Interviewer: What is the target, and where is the site?

Designer: It is a Fur family ferric uptake regulator from Chloroflexota. Our binder, a nanobody, is modelled against a patch of helices and strands. Structures and outcomes alike are computed, with each mutation's effect inferred from a predicted interface rather than measured.

Interviewer: The target is: MGFTELANARLETIGFRSTAPRRAVLRAIEAAGAPFTVEDLLASLPDVGRATVFRTIKLLHELDLLCRVPLEDGSVRYQLSEGGHHHHLVCRGCGRFTEFTDLELDARIQEQARAHDFILEGHAVELYGLCRECRGQGA

The starting nanobody is: QVQLQESGGGLVQPGGSLRLSCAASGTDIEDDVMGWYRQAPGKERELVASILTELYIDYAESVEGRFTISRDNVKNTLYLQMNSLKPEDTAMYYCRDEDSGSWGQGTQVTVSS

Numbering is sequential, not by an antibody scheme. Mutations are always in the binder, and each candidate comes from the best design so far, the parent. Would Ile57Phe/Asp58Ser in CDR2 make predicted binding worse or better?

Designer: Binder Ile57 grazes target Phe54 and Val76. Asp58 meets target Val38, Phe54 and the like-charged Glu39, and forms a salt bridge with Arg50. The prediction is neither better nor worse, so the parent stays. Phe57 rests against target Val76, while Ser58 touches Val38 and hydrogen-bonds to Glu39. These gains may offset the lost salt bridge.

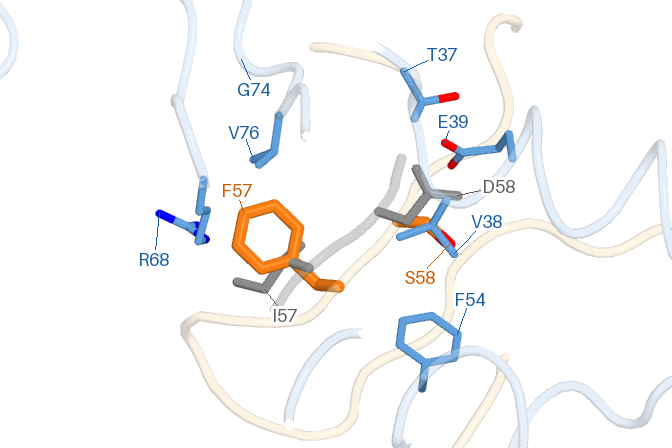
Ile57Phe/Asp58Ser, with old side chains gray, new ones orange, and target residues including Val38, Glu39 and Val76 blue. Dashes in these pictures mark polar contacts in a single prediction; the discussion ignores those that don't recur across predictions.

Interviewer: Sort Ser50Met/Tyr56Ile/Ile57Leu, all in CDR2, by its prediction: stronger binder, weaker binder, or no change?

Designer: Binder Ser50 and Ile57 lie by target Phe54. Tyr56 nestles among target Phe54, Ile57, Lys58, His61 and Tyr78, hydrogen-bonding to His61. A much weaker binder is predicted, with no reliable placement. Losing the ring at 56 or crowding position 50 could be responsible.

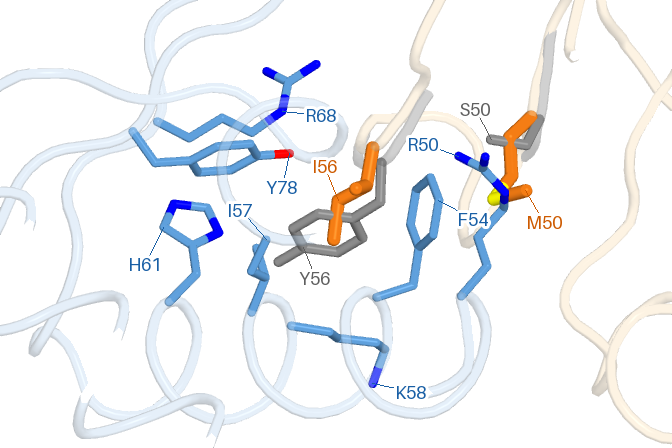
Ser50Met and Tyr56Ile laid onto the parent's pose, near target Phe54, His61 and Tyr78.

Interviewer: Is Leu52Phe/Leu55Asn/Tyr56Ser predicted to bind more tightly or more loosely than the parent?

Designer: Alongside Tyr56 in CDR2, Leu52 contacts target Phe54, Arg55 and Lys58, while Leu55 lies against target Arg68 and hydrogen-bonds to it through the backbone. Far more loosely, the prediction says, and no convincing complex emerges. Small polar side chains probably cannot replace the lost packing, though the three effects are inseparable.

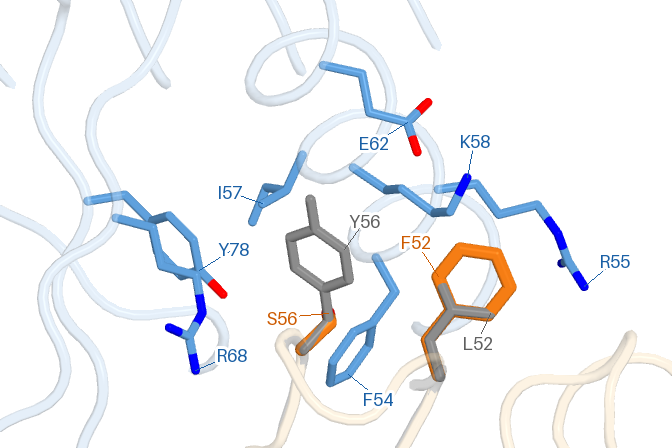
Leu52Phe and Tyr56Ser laid onto the parent's pose, near target Phe54, Arg55 and Lys58.

Interviewer: How would you describe the impact of Tyr56Phe/Tyr59Gln?

Designer: Tyr56 has that hydrogen bond to target His61, and Tyr59, also in CDR2, covers target Gly74. The predicted impact is strongly negative, leaving the binder's position uncertain. Giving up both the hydroxyl at 56 and the ring at 59 may leave this CDR2 too little grip.

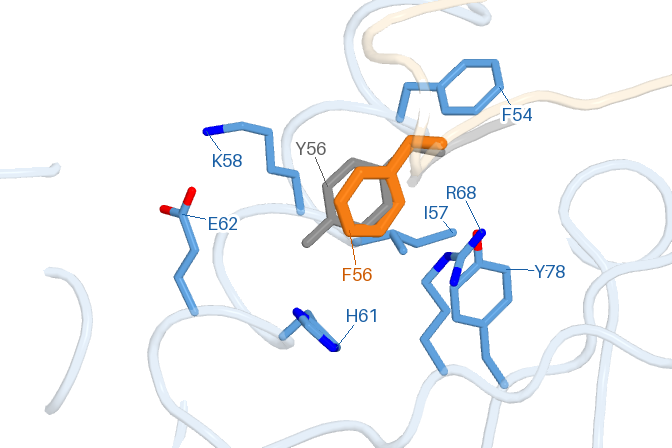
Tyr56Phe among target Phe54, Lys58, His61 and Tyr78.

Interviewer: Would Leu52Lys/Tyr59Ile/Glu98Thr make modelled binding worse or better?

Designer: Leu52 sits against target Phe54, Arg55 and Lys58, and Tyr59 against Gly74. Glu98 in CDR3 pairs with target Arg50. Much worse is the expectation, with no dependable pose. Plausibly, adding a positive charge and removing a negative one suits this basic surface poorly.

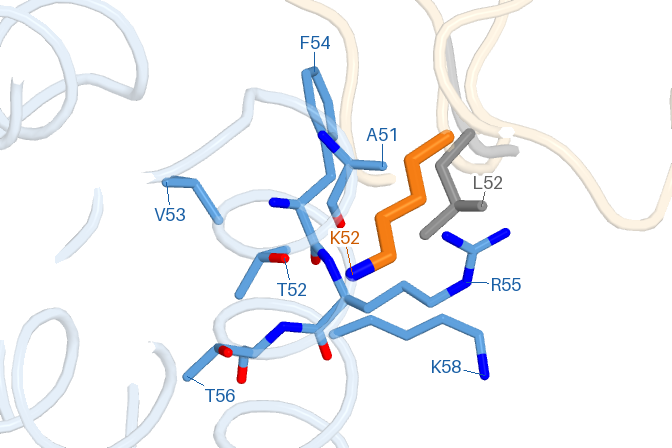
Leu52Lys laid onto the parent's pose, near target Phe54, Arg55 and Lys58.

Interviewer: Where is Tyr56Phe/Ile57Phe/Tyr59Gln expected to fall: stronger, weaker, or unchanged?

Designer: Tyr56 bonds to target His61, binder Ile57 only brushes target Phe54 and Val76, and Tyr59 covers target Gly74. It is predicted stronger and becomes the parent. Phe56 keeps tyrosine's neighbours without the hydrogen bond, Phe57 presses on target Val76, and Gln59 makes only glancing contacts. Ile57Phe alone separates this from the poor Tyr56Phe/Tyr59Gln candidate, so it earns credit here, probably through hydrophobic packing. Context matters, since it brought no net gain alongside Asp58Ser.

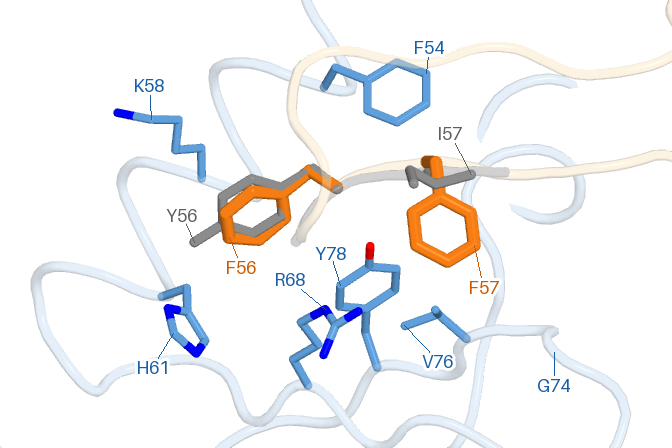
Tyr56Phe and Ile57Phe with target Phe54, His61, Val76 and Tyr78.

Interviewer: Is Phe56Tyr/Asp58Ala/Asp99Trp predicted to hold the target more tightly or more loosely than this parent?

Designer: Phe56 occupies the patch around target His61. Asp58 now hydrogen-bonds to the backbone of target Val38 and Glu39, and Asp99 in CDR3 forms a salt bridge with target Arg55. Much more loosely, as modelled, with no trustworthy arrangement. Tyrosine at 56 was accommodated in the starting design, so I suspect the lost aspartate contacts or tryptophan's bulk.

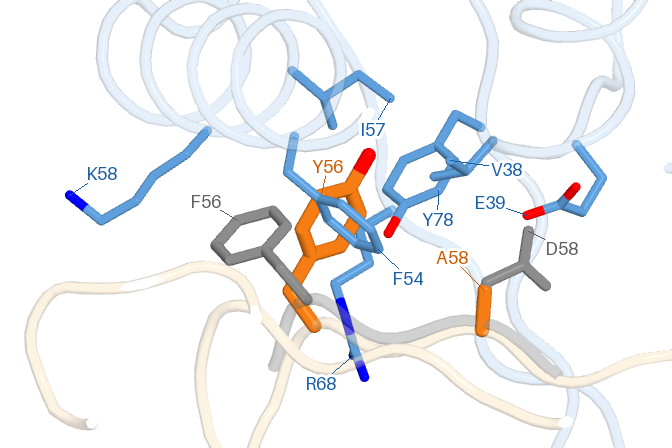
Phe56Tyr and Asp58Ala laid onto the parent's pose, near target Val38, Glu39 and Phe54.

Interviewer: What impact does Phe56Trp/Phe57Thr have?

Designer: Phe56 touches target Phe54, Ile57, Lys58, His61 and Tyr78, and Phe57 touches target Val76. Very negative, by prediction. Trp56 reaches target Arg68 but loses Phe54 and Tyr78. Thr57 trades target Val76 for a backbone hydrogen bond to Arg68, and binder Leu52 also leaves target Phe54. The new contacts apparently cannot repay the lost hydrophobic packing.

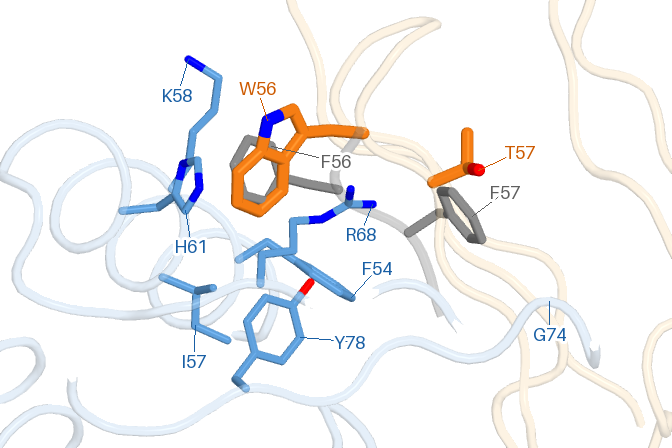
Phe56Trp/Phe57Thr with target Phe54, His61, Arg68 and Tyr78.

Interviewer: Is the binder expected to be worse or better with Ser50Ala/Thr53Asp?

Designer: Ser50 touches target Phe54, while Thr53, also in CDR2, has no consistent partner. Binding is predicted to be better, and both mutations carry forward. Ala50 stays against target Phe54, and Asp53 gains a salt bridge to target Lys58. Nearby, Phe56 exchanges target Phe54 for Arg68. The charge pair, a less polar neighbour for the target's ring, or both could explain the gain.

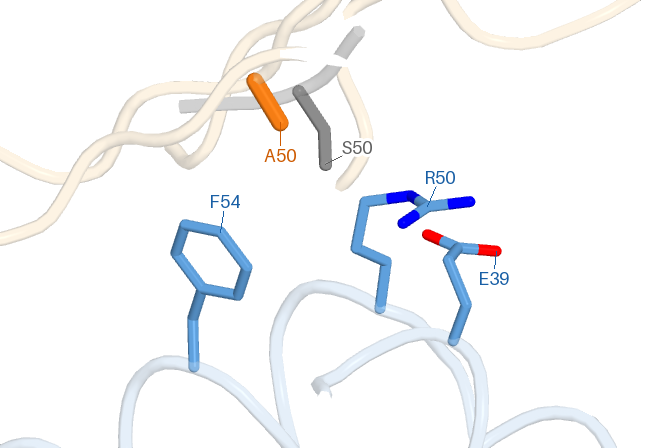
Ser50Ala beside target Glu39, Arg50 and Phe54.

Interviewer: Sort Leu55Met/Asp58Ser by predicted binding: stronger, weaker, or no change?

Designer: In this parent, Leu55 offers only its backbone hydrogen bond to target Arg68, and Asp58 lies against target Val76. The computed answer is stronger, making this the parent. Met55 keeps the bond and adds packing against Arg68. Ser58 contacts target Val38 and hydrogen-bonds to Glu39, while Phe56 regains target Phe54. A neutral hydroxyl should suit Glu39, but Asp58Ser was also in the candidate that changed nothing, so methionine or the altered surroundings may matter.

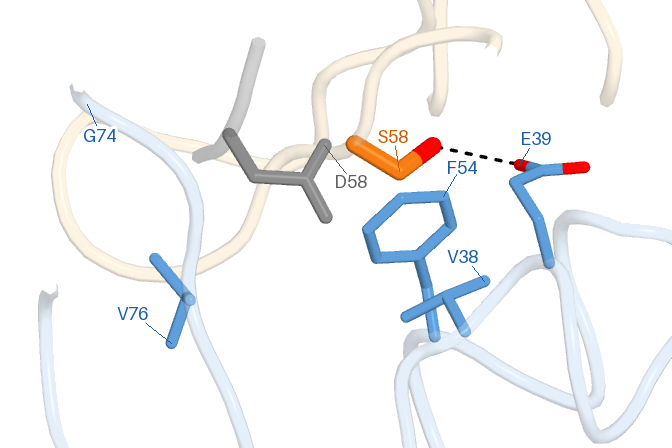
Asp58Ser with target Val38, Glu39 and Val76.

Interviewer: Is computed binding tighter or looser with Ala50Pro/Asp99Asn?

Designer: Ala50 fits against target Arg50 and Phe54, and Asp99 pairs with target Arg55. Far looser is the prediction, without a credible binding position. Proline may distort the backbone, and asparagine lacks the charge for a salt bridge.

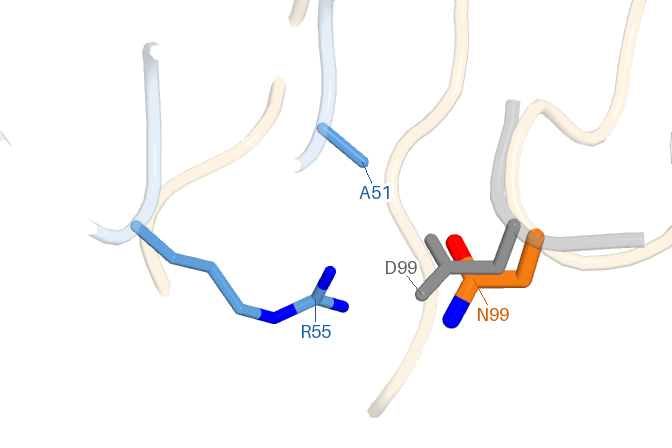
Asp99Asn laid onto the parent's pose, near target Ala51 and Arg55.

Interviewer: How would you describe the effect of Leu52Trp/Phe56Tyr?

Designer: Both old residues contact target Phe54 and Lys58, with Phe56 also reaching target Ile57, His61, Arg68 and Tyr78. The expected effect is sharply negative, and the complex cannot be placed with confidence. Tryptophan may overcrowd the shared space, although the added hydroxyl could also fit poorly in this parent.

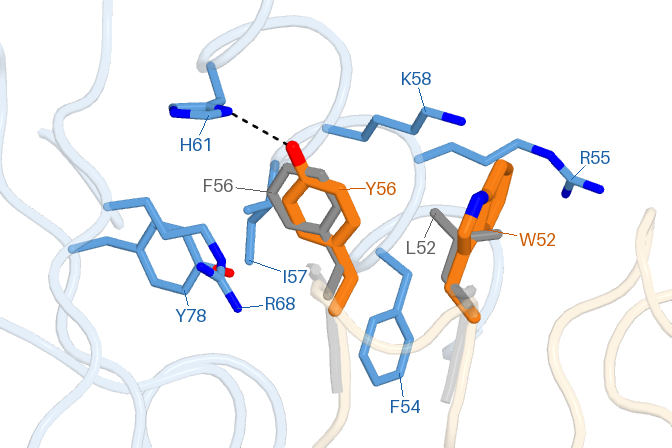
Leu52Trp/Phe56Tyr with target Phe54, Arg55, Lys58 and His61.

Interviewer: Would Leu52Glu/Phe57Ile leave expected binding worse or better?

Designer: Leu52 leans on target Phe54 and Lys58, and Phe57 on target Val76. Much worse, according to the prediction, with no reliable contacts to inspect. Despite the positive charges nearby, glutamate may be costly to bury against Phe54, and isoleucine at 57 made little contact earlier.

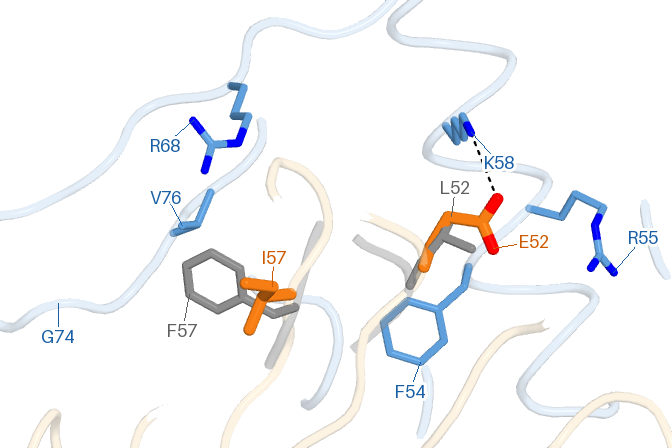
Leu52Glu/Phe57Ile with target Phe54, Lys58 and Val76.

Interviewer: Which bin is predicted for Phe57His/Gln59Asn: stronger, weaker, or unchanged?

Designer: Phe57 covers target Val76, while Gln59 skims target Glu39 and Gly74. Weaker, as modelled. His57 loses Val76 and only grazes target Phe54 and Gly74, Asn59 scarcely reaches target Glu39, and Ser58 loses target Val38. The smaller, more polar ring seems a poorer partner for valine.

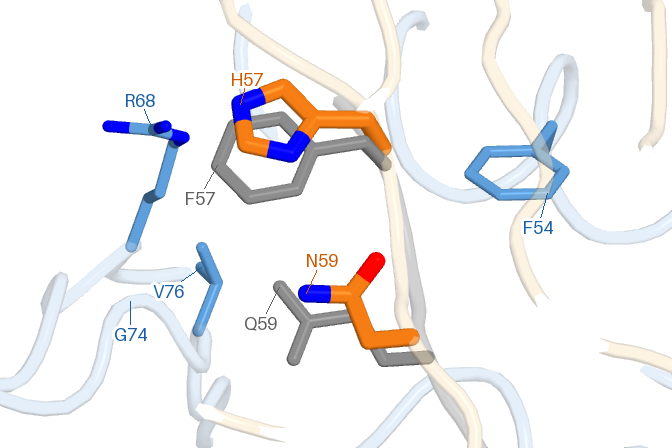
Phe57His/Gln59Asn with target Phe54, Gly74 and Val76.

Interviewer: Is Phe56Val/Asp99Gln expected to bind more tightly or more loosely than the parent?

Designer: Phe56 spans the patch between target Phe54, His61 and Tyr78, and Asp99 pairs with target Arg55. The candidate is predicted to bind far more loosely. The binder shifts, with Val56 just brushing target Arg68 and Tyr78, and Gln99 holding Arg55 by a hydrogen bond instead. Valine is probably too short, and the lost charge may add to the cost.

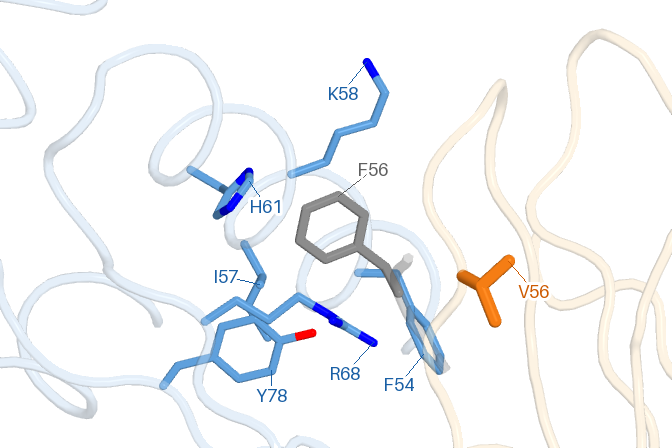
Phe56Val among target Phe54, His61, Arg68 and Tyr78.

Interviewer: Which design is best overall?

Designer: The one carrying Ser50Ala/Thr53Asp/Leu55Met/Tyr56Phe/Ile57Phe/Asp58Ser/Tyr59Gln. It is predicted to bind far better than the start, with a confidently modelled interface.

Its sequence is: QVQLQESGGGLVQPGGSLRLSCAASGTDIEDDVMGWYRQAPGKERELVAAILDEMFFSQAESVEGRFTISRDNVKNTLYLQMNSLKPEDTAMYYCRDEDSGSWGQGTQVTVSS

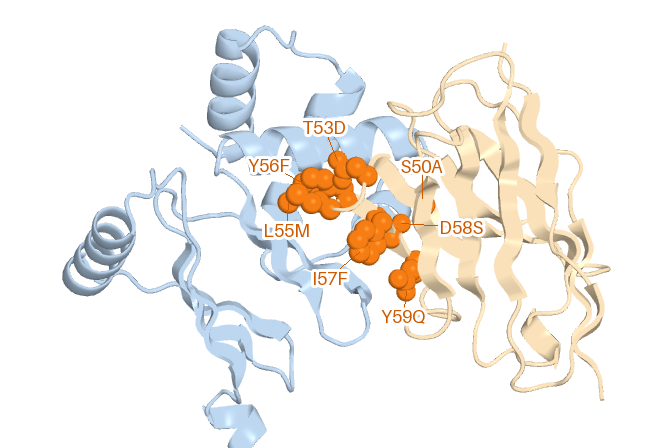
The whole final complex, with the target pale blue, the binder pale orange, and side chains that differ from the start as orange spheres.

Interviewer: What does this target want from a binder?

Designer: The predictions favor a hydrophobic CDR2 centre: Phe56 among target Phe54, His61 and Tyr78, Phe57 against target Val76, and a small Ala50 and medium-sized Leu52 beside target Phe54. Around it, they favor Met55 along target Arg68, a neutral Ser58 by target Glu39, and acidic side chains at binder positions 53, 98 and 99, facing target Lys58, Arg50 and Arg55 respectively.

They disfavor candidates that shrink position 56 or enlarge it to tryptophan, replace Phe57, put charge or an aromatic ring at 52, place methionine or proline at 50, or remove the CDR3 acids. Because the mutations came in groups, most of these preferences are inferences about combinations.